Scientist: The target is a cupin domain from Peptoniphilaceae, and the binder is a nanobody.

Target sequence: MKYSVKDTSAKAHNIYESDNQVVTHLNLKAGESIPSHNSDMSVVVVIYEGEIIFTEENKDYTIKAGDIITLKPNLSHSLKALEDSKLMVIKSDLK

Starting nanobody, numbered sequentially along the chain shown: QVQLVESGGGSVQAGGSLRLSCAASGYTDSLQLFGWFRQAPGKEREGVAALSRSDGKTYYADSVKGRFTVSLDNAKNTVYLQMNSLKPEDTALYYCAADPLGTIRPLDVSSYNYWGQGTQVTVSA

Here is the predicted structure of the unmutated complex.
């Protein structure tokens, strides 16, 4: 089935949910941050517009369209938008 | 620095009502999921209610459905729990929790990264 980004001003919203997976769209303005956090699920971040600094533990990655980040469960991370940015965060309960 | 401060706890007779408040500060625009949890002495902390900021979707434990209502005031960055028809078994320390992203398990403790210190609710028979 097809799921689309909603027409909303919200910074984050879920576009897909199942028993073991959630896909969240993030729309970040330049300078906005997601503070440090972790998840008990596996995470894939797909940026498709803009540029962000992604921080995992003590390492910074600058990512833009064409890049992805993968995170094993329970690794702390944060995001900071360098410019207006759009990305998907896929969290999966992989067993 | 995400900070969550609960208020509105107290003592009430069974059948009464209370409204809990949770004021959020620090990175508040980054918080997308809000939850209320409770812990009675000798029991595990359990999910009571949750709200997703982006779509307003709410989630309730079966034990509180129809009695409790969670809501959010975006302008004040404050989440509320309206508790009606209170029962002695609702007696607990109530915690506010928040997370920057959504989850498939909004009533699980493990889904939340930020926590308040709690407010006591006591319901007498």
């Amino acid at each position: 089935m097809k799921y689309s980004v909603k027409d909303t001003s919200a910074k984050a919203h879920n576009i897909y949910e199942s028993d073991n997976q959630v896909v969240t769209h993030l729309n970040l303005k330049a300078g906005e941050s997601i503070p440090s956090h972790n998840s008990d699920m596996s995470v894939v971040v797909v940026i498709y517009e803009g540029e962000i600094i992604f921080t995992e533990e003590n390492k910074d990655y600058t990512i833009k369209a064409g890049d992805i980040i993968t995170l094993k469960p329970n690794l702390s991370h944060s995001l900071k938008a360098l410019e207006d940015s759009k990305l998907m965060v896929i969290k999966s309960d992989l067993k | 620095q995400v900070q969550l401060v609960e208020s509105g706890g107290g003592s009430v007779q069974a059948g009464g009502s209370l409204r809990l408040s949770c004021a959020a500060s620090g990175y508040t625009d980054s918080l997308q999921l809000f939850g209320w949890f409770r812990q009675a002495p000798g029991k595990e902390r359990e999910g009571v209610a949750a709200l997703s900021r982006s779509d307003g979707k709410t989630y309730y434990a079966d034990s509180v459905k129809g009695r409790f209502t969670v809501s959010l005031d975006n302008a004040k960055n404050t989440v509320y729990l309206q508790m009606n028809s209170l029962k002695p078994e609702d007696t607990a320390l109530y915690y506010c929790a928040a997370d920057p992203l959504g989850t498939i398990r909004p009533l699980d403790v493990s889904s939340y990264n930020y926590w308040g210190q709690g407010t006591q609710v006591t319901v007498s028979a």

Every structure and outcome we discuss is a computed view of the interface, not a laboratory measurement.

Take S30E together with D55V first. In the starting design, S30 in CDR1 hydrogen-bonds to the target's K11 and to the backbone of the target's S33, while D55 in CDR2 has no steady target contact. Does the pair raise, lower or preserve binding?

Colleague: It is predicted to lower it, by a wide margin, so the starting design remains the working design. The variant's placement on the target is too uncertain to read new contacts from. Glutamate could in principle pair with K11, but it is larger than serine and negatively charged, and the target's E32 is also close by, which may be part of the problem. The two substitutions come together, so neither can be blamed alone.

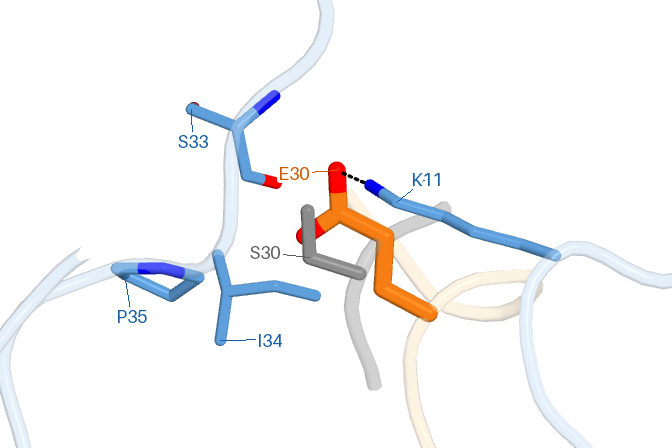
Close-up of S30E, with the old side chain in gray, the new one in orange and the target's K11, S33, I34 and P35 in blue. Throughout, dashed lines are the polar contacts of just the one model drawn; the text counts only contacts that most of the models share.

Scientist: Next is N113L, in CDR3. The binder's N113 packs on the target's H37 and hydrogen-bonds to the backbone of N38 next to it. Could leucine give the binder a tighter hold?

Colleague: No, a much looser hold is predicted, and N113 stays. Again the model settles on no dependable arrangement, so there are no new contacts to compare. The likely reason is polarity: leucine is about as large as asparagine, but its side chain cannot form a hydrogen bond.

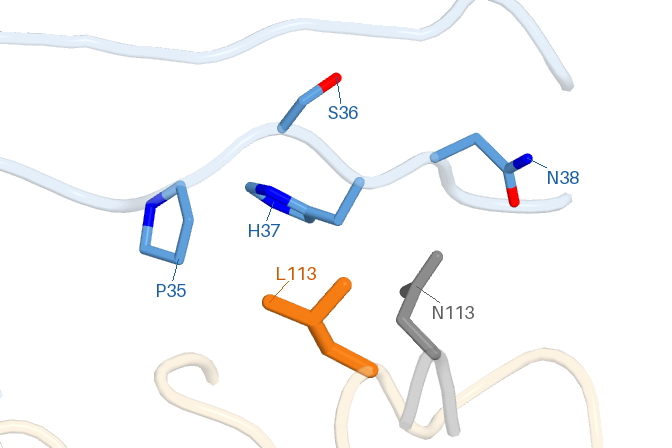
Close-up of N113L with the target's P35, S36, H37 and N38.

Scientist: What about Y27K in CDR1? The tyrosine packs on the target's P35. Could a lysine there boost binding?

Colleague: No, it likely reduces binding, according to the prediction, so the working design is unchanged. K27 gains a hydrogen bond to the target's S33 but no longer packs on P35, and the neighboring S30 loses its hydrogen bond to K11. Proline offers a greasy surface that suits an aromatic ring, and a charged, flexible lysine is probably a poor replacement.

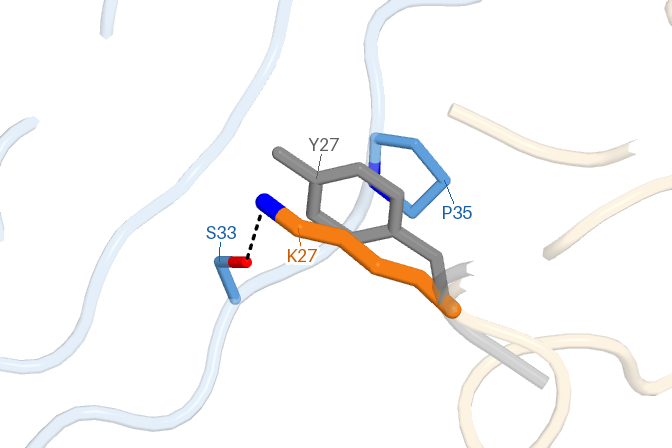
Close-up of Y27K with the target's S33 and P35.

Scientist: Back to position 30, this time with S30P alone. The serine still has its hydrogen bonds to the target's K11 and to the backbone of S33. Is this variant expected to keep, gain or lose binding?

Colleague: It is expected to lose binding, and heavily. S30 is kept. No trustworthy interface is predicted for the variant, so its contacts can't be described. Proline's side chain has no polar group, so it cannot replace either of the serine's hydrogen bonds, which probably accounts for at least some of the loss.

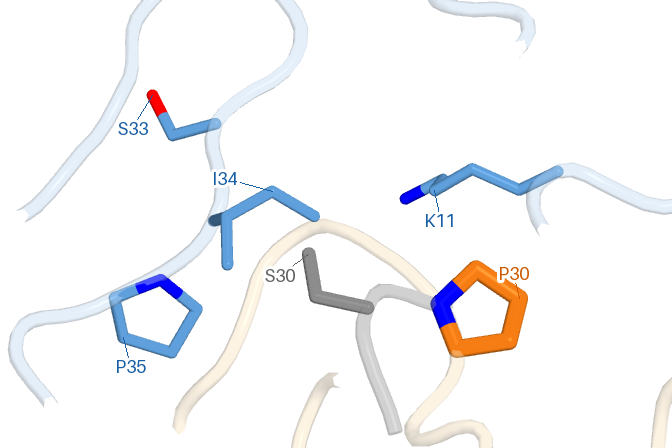
S30P laid onto the earlier design's pose, with the target's K11, S33, I34 and P35.

Scientist: Now Y114F, near the end of CDR3. The tyrosine packs on the target's P35 and hydrogen-bonds to the backbone of P35 and S36. Phenylalanine is the same ring without the hydroxyl. Does that reduce binding?

Colleague: No, the prediction is that it increases it. Y114F is carried forward, and the working design now has F114. The ring still packs on P35, while both hydrogen bonds are gone. One inference is that burying the hydroxyl costs more than those bonds return, leaving the plain ring better matched to proline.

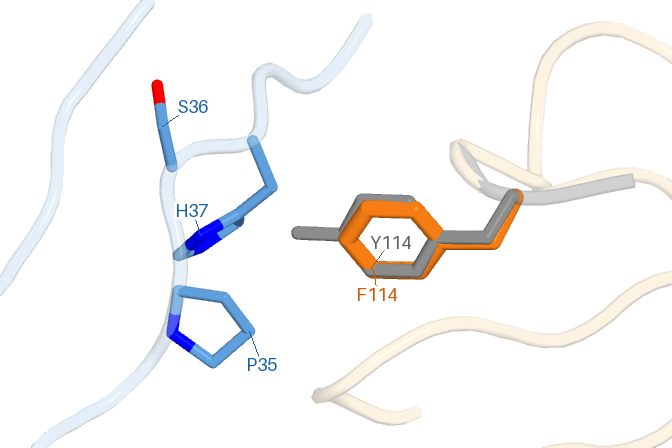
Close-up of Y114F with the target's P35, S36 and H37.

Scientist: P106R is also in CDR3. In the working design P106 has no steady contact with the target. Does arginine raise, lower or preserve binding?

Colleague: It is predicted to raise it, so R106 joins F114 in the working design. The arginine forms a salt bridge with the target's E17. Nearby, I104 now packs on E17 and gives up Q21, and V2, near the start of the nanobody, comes to rest on P35. The simplest reading is opposite charges: a positive side chain now meets an acidic residue where the binder had nothing engaged.

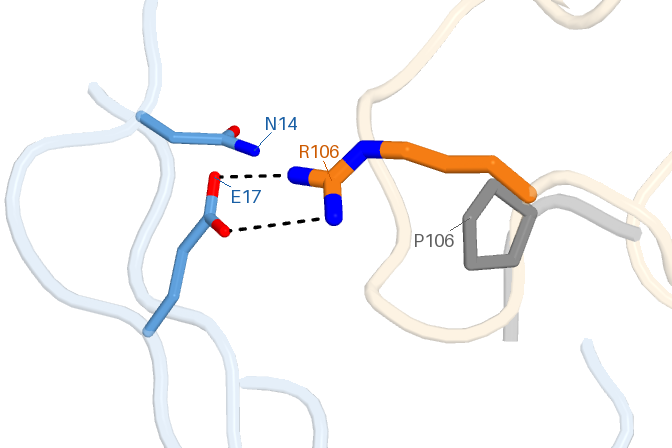
Close-up of P106R with the target's N14 and E17.

Scientist: Then Y27Q with S30H, both in CDR1. Y27 now packs on the target's S33 and P35, and S30 hydrogen-bonds to the backbone of S33. Could this pair tighten the hold?

Colleague: No, a looser hold is predicted, and both original residues stay. H30 keeps the hydrogen bond to S33's backbone and adds packing on the target's K11, L28, E32 and I34. Q27, however, touches only P35, and V2 loses its contact there. Losing the aromatic ring at 27 may outweigh what the histidine adds, though the pair doesn't let us separate the two effects.

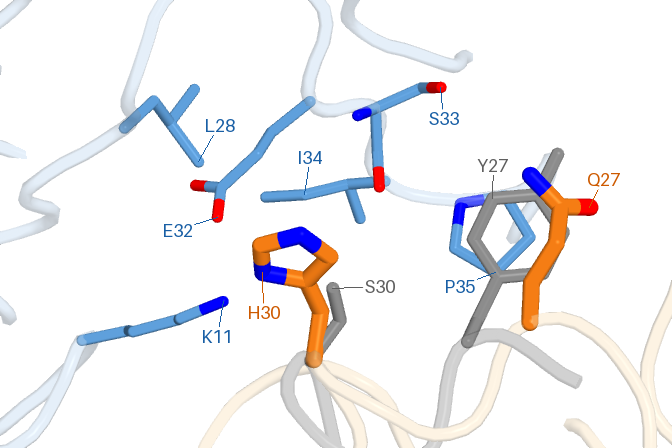
Close-up of S30H and Y27Q with the target's K11, L28, E32, S33, I34 and P35.

Scientist: G102I puts a bulky side chain in the middle of CDR3. The glycine's own backbone hydrogen-bonds to the target's K91. Could isoleucine boost binding?

Colleague: No, binding is likely reduced in the prediction, so G102 remains. The backbone bond to K91 disappears. I102 makes a backbone hydrogen bond to the target's N14 instead and packs on it, while the neighboring L101 loses its contact with V89. Glycine has no side chain to accommodate, and the added bulk probably forces this part of the loop to sit differently.

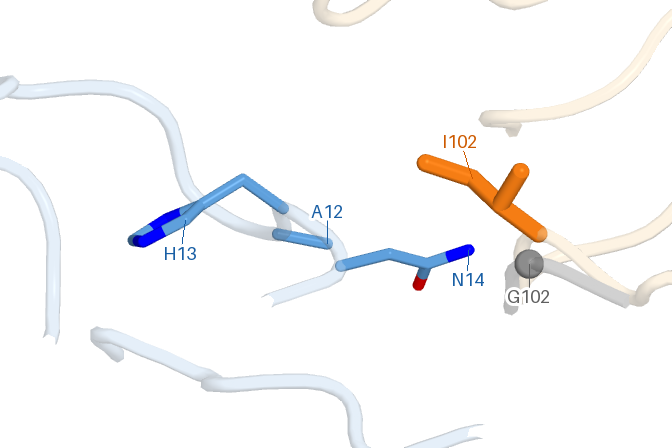
Close-up of G102I with the target's A12, H13 and N14.

Scientist: The next design combines Q32N in CDR1 with I104V in CDR3. Q32 packs on the target's A12, and I104 packs on D19, N20, E17 and V22. Both new residues are slightly smaller. Is the variant expected to keep, gain or lose binding?

Colleague: It is expected to lose a great deal, and neither substitution is carried forward. N32 still packs on A12. V104 keeps D19 and N20 and picks up Q21, but loses E17 and V22; L101 gains T24. The shorter valine may fill its site less well. Still, these shifts look modest beside so large a predicted drop, and the two substitutions can't be told apart.

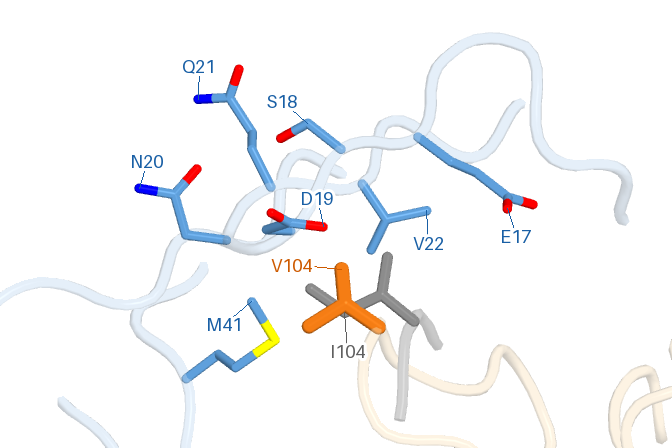
Close-up of I104V with the target's E17, S18, D19, N20, Q21, V22 and M41.

Scientist: R105Y is next door. The arginine forms salt bridges with two target acids, D40 and D93. Does tyrosine reduce binding?

Colleague: Yes, it is predicted to reduce it, so R105 stays. Y105 hydrogen-bonds to D93 and packs on it but has no contact with D40, and I104 loses E17. Tyrosine is polar but carries no positive charge, which is probably what a site flanked by two acids calls for.

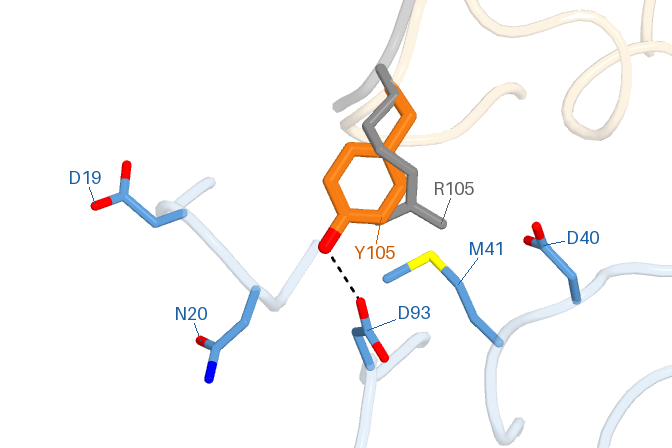
Close-up of R105Y with the target's D19, N20, D40, M41 and D93.

Scientist: S110V, later in CDR3, also involves D40: the serine hydrogen-bonds to it. Does valine raise, lower or preserve binding?

Colleague: It is predicted to preserve it. With no gain to justify a change, the working design keeps S110. The hydrogen bond is lost, and V110 packs on D40 instead. The inference is that this bond contributes little, perhaps because R105 already pairs with the same acid.

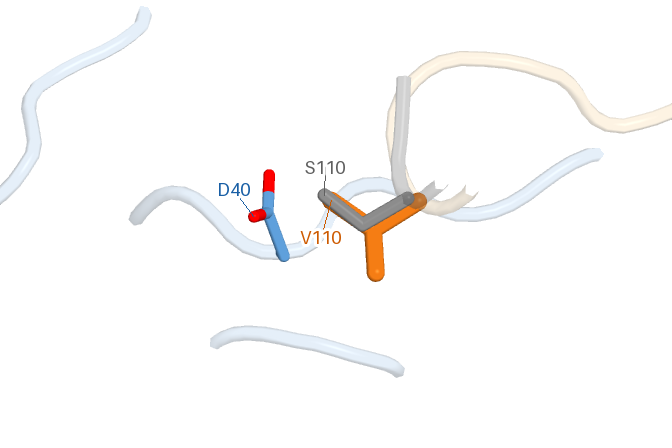
Close-up of S110V with the target's D40.

Scientist: On to D29W in CDR1. In the working design D29 forms a salt bridge with the target's K11. Could a large aromatic residue give a tighter hold?

Colleague: No, the hold is predicted to be looser, and D29 is retained. W29 packs on K11 in place of the salt bridge. Around it, S30 loses its hydrogen bond to the backbone of S33 and L101 loses V89, while R105 gains a contact with M41. Tryptophan's bulk probably disturbs its neighbor S30, whose bond goes missing.

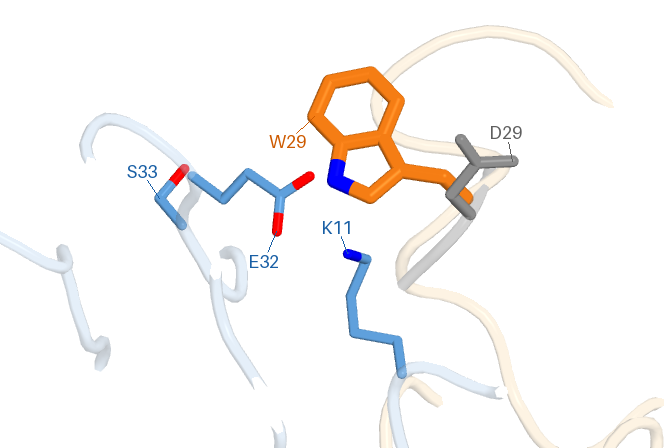
Close-up of D29W with the target's K11, E32 and S33.

Scientist: Now Y27W with R105K. Y27 packs on the target's S33 and P35; R105 bridges D40 and D93. Each replacement keeps the general character, aromatic for aromatic and positive for positive. Could the pair boost binding?

Colleague: No, it likely reduces binding sharply, by the prediction, so neither is adopted. W27 still packs on S33 and P35, but K105 reaches only D93, and V2 and L101 lose P35 and V89. Lysine's single charged group may not serve both acids as arginine does. The pairing hides how much tryptophan contributes to the loss.

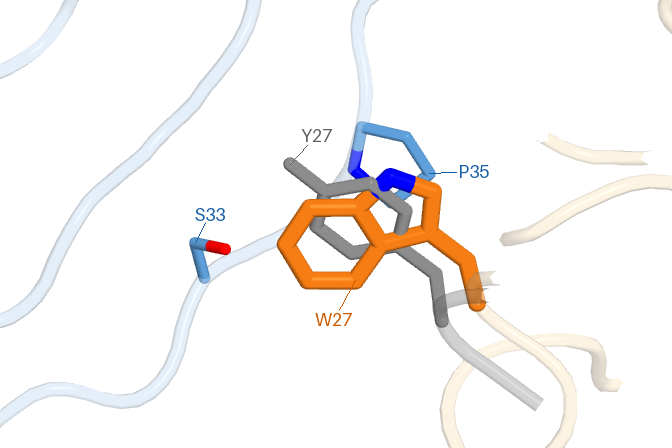
Close-up of Y27W with the target's S33 and P35.

Scientist: L101D is a sharper change. That CDR3 leucine packs on the target's L26, V89 and K91. Is the variant expected to keep, gain or lose binding?

Colleague: It is expected to lose binding, by a large margin, and L101 stays. D101 does find partners: a salt bridge with K91 and a hydrogen bond to H37. But it abandons L26 and V89, and V2 lets go of P35. A charged side chain is a poor match for greasy neighbors, and the new polar contacts apparently don't compensate.

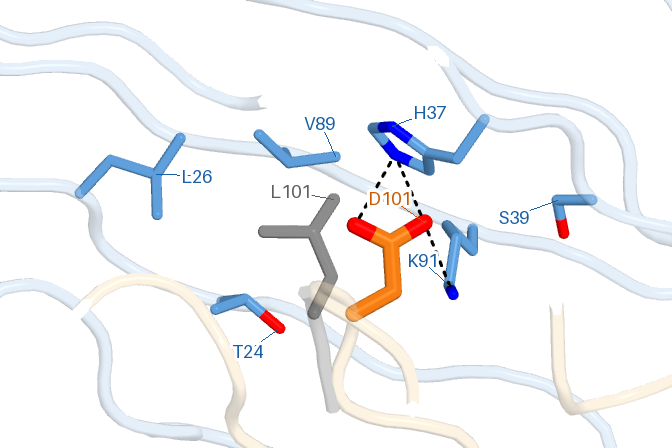
Close-up of L101D with the target's T24, L26, H37, S39, V89 and K91.

Scientist: Y27I comes with S54N. Y27 packs on the target's S33 and P35, and S54 in CDR2 packs on H13. Does the pair reduce binding?

Colleague: Yes, it is predicted to, so the working design stands. I27 has only marginal contact with S33 and P35, while N54 still packs on H13. V2 loses P35 and L101 loses V89. Isoleucine is greasy but lacks the flat ring, which may be what matters against proline; the companion substitution keeps that from being certain.

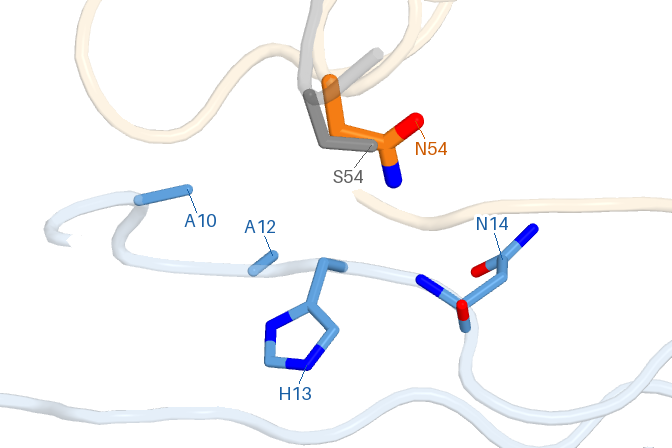
Close-up of S54N with the target's A10, A12, H13 and N14.

Scientist: Then Q32F with S54A. Q32 packs on the target's A12, and S54 packs on H13. Does this combination raise, lower or preserve binding?

Colleague: It is predicted to raise it, and both substitutions enter the working design alongside F114 and R106. F32 packs on K11 as well as A12, and A54 forms a backbone-to-backbone hydrogen bond with N14. L101 gains T24 and T103 gains M41. On the debit side, V2 loses P35, I104 loses D19, and D55 now lies near the like-charged E17. The larger phenylalanine probably covers more of the target, but the two substitutions share the credit.

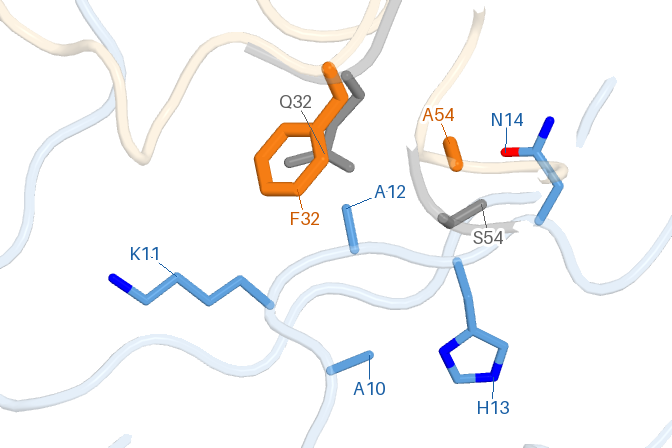
Close-up of S54A and Q32F with the target's A10, K11, A12, H13 and N14.

Scientist: F114W revisits the end of CDR3, where F114 packs on the target's P35. Could a bigger ring system tighten the hold?

Colleague: No, the hold is predicted to stay similar, so F114 remains. W114 also packs on P35. I104 gains Q21, but P100 loses its own contact with P35. Any aromatic benefit is probably already supplied by phenylalanine.

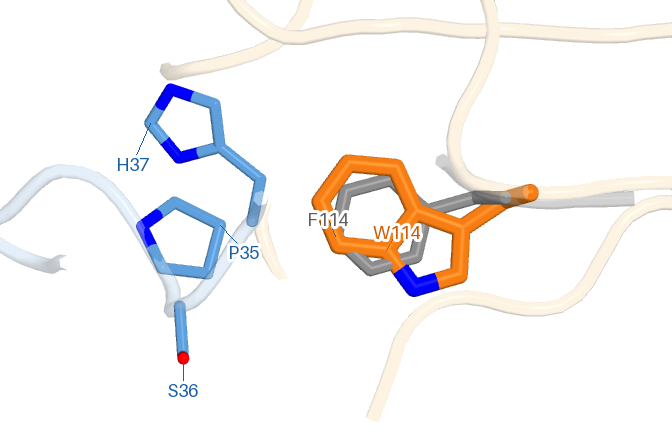
Close-up of F114W with the target's P35, S36 and H37.

Scientist: D29E lengthens an acidic side chain. In the current working design, D29 makes only slight contact with the target's K11. Could glutamate boost binding?

Colleague: No, binding likely stays level in the prediction, and D29 is kept. E29 does form a salt bridge with K11, V2 returns to P35, and D55 packs on N14. It looks better on paper without being ranked better. Perhaps the salt bridge is too exposed to add much, but the contacts alone don't settle that.

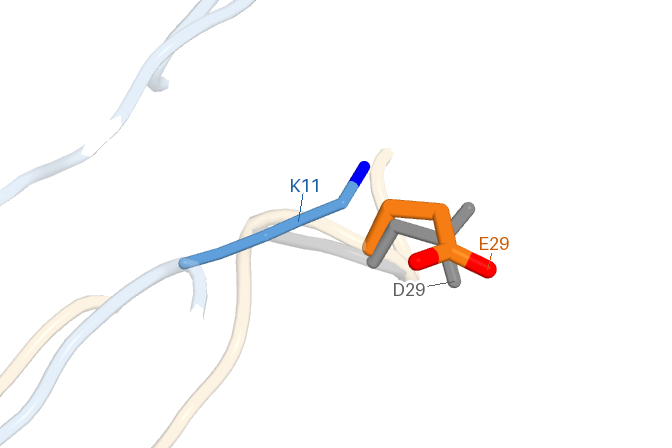
Close-up of D29E with the target's K11.

Scientist: And I104D? The isoleucine packs on the target's E17, N20, V22 and M41. Is this variant expected to keep, gain or lose binding?

Colleague: It is expected to lose it, by a wide margin, so I104 stays. D104 retains only V22. A54 gives up its backbone bond with N14 for packing on H13, and L101 trades T24 for K91. V2 does regain P35, and D55 is no longer close to E17. Aspartate is smaller and charged, so it probably can't fill a largely greasy site, and it also brings a negative charge toward E17.

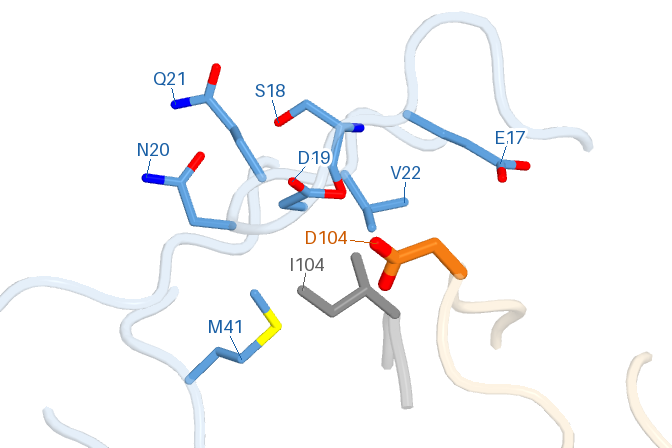
Close-up of I104D with the target's E17, S18, D19, N20, Q21, V22 and M41.

Scientist: So where does the working design end up?

Colleague: The best design carries Q32F, S54A, P106R and Y114F. It is predicted to be far better than the starting design, with a confidently modeled interface.

Final design: QVQLVESGGGSVQAGGSLRLSCAASGYTDSLFLFGWFRQAPGKEREGVAALSRADGKTYYADSVKGRFTVSLDNAKNTVYLQMNSLKPEDTALYYCAADPLGTIRRLDVSSYNFWGQGTQVTVSA

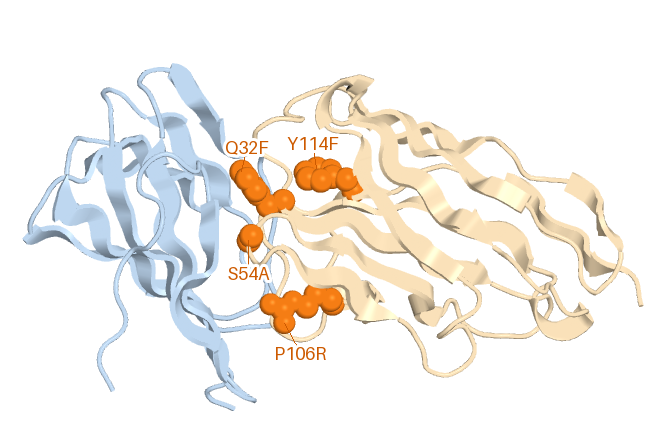
The whole final complex, with the target in pale blue, the binder in pale orange and the side chains that differ from the start as orange spheres.

Scientist: What does this target want from a binder, then?

Colleague: The predictions favor a CDR3 that does most of the work. Position 101 wants a greasy side chain against the target's T24, L26 and V89, and 104 wants one of isoleucine's size against E17, N20, V22 and M41. Aspartate is heavily penalized at both. Valine at 104 also appears in a poor design, though alongside Q32N. Between them, 102 favors glycine, whose backbone reaches K91.

Charge helps where the target is acidic. Arginine at 105 faces D40 and D93, and tyrosine is a poorer substitute; lysine looks doubtful too, but was only seen with Y27W. Arginine at 106 answers E17. Elsewhere, a new salt bridge is no guarantee: D29E gains one without a predicted benefit, and L101D gains one and fares much worse.

Around P35, aromatic rings suit the surface. At 114, phenylalanine is favored over tyrosine, and tryptophan does about as well. At 27, tyrosine outranks lysine, and the designs with glutamine, isoleucine or tryptophan there also fall, though each carries a second substitution.

Small polar residues matter in places. Asparagine at 113 should stay, since leucine costs a lot. Serine at 30 is clearly preferred to proline, and the pairs containing glutamate or histidine there also do worse. Serine at 110 is more negotiable, as valine holds level.

Phenylalanine at 32 and alanine at 54 are favored as a pair, with their separate shares unknown. The general caution is to avoid putting charge into the greasy CDR3 contacts, bulk at 102 or tryptophan at 29, and not to judge a substitution by its new contacts alone.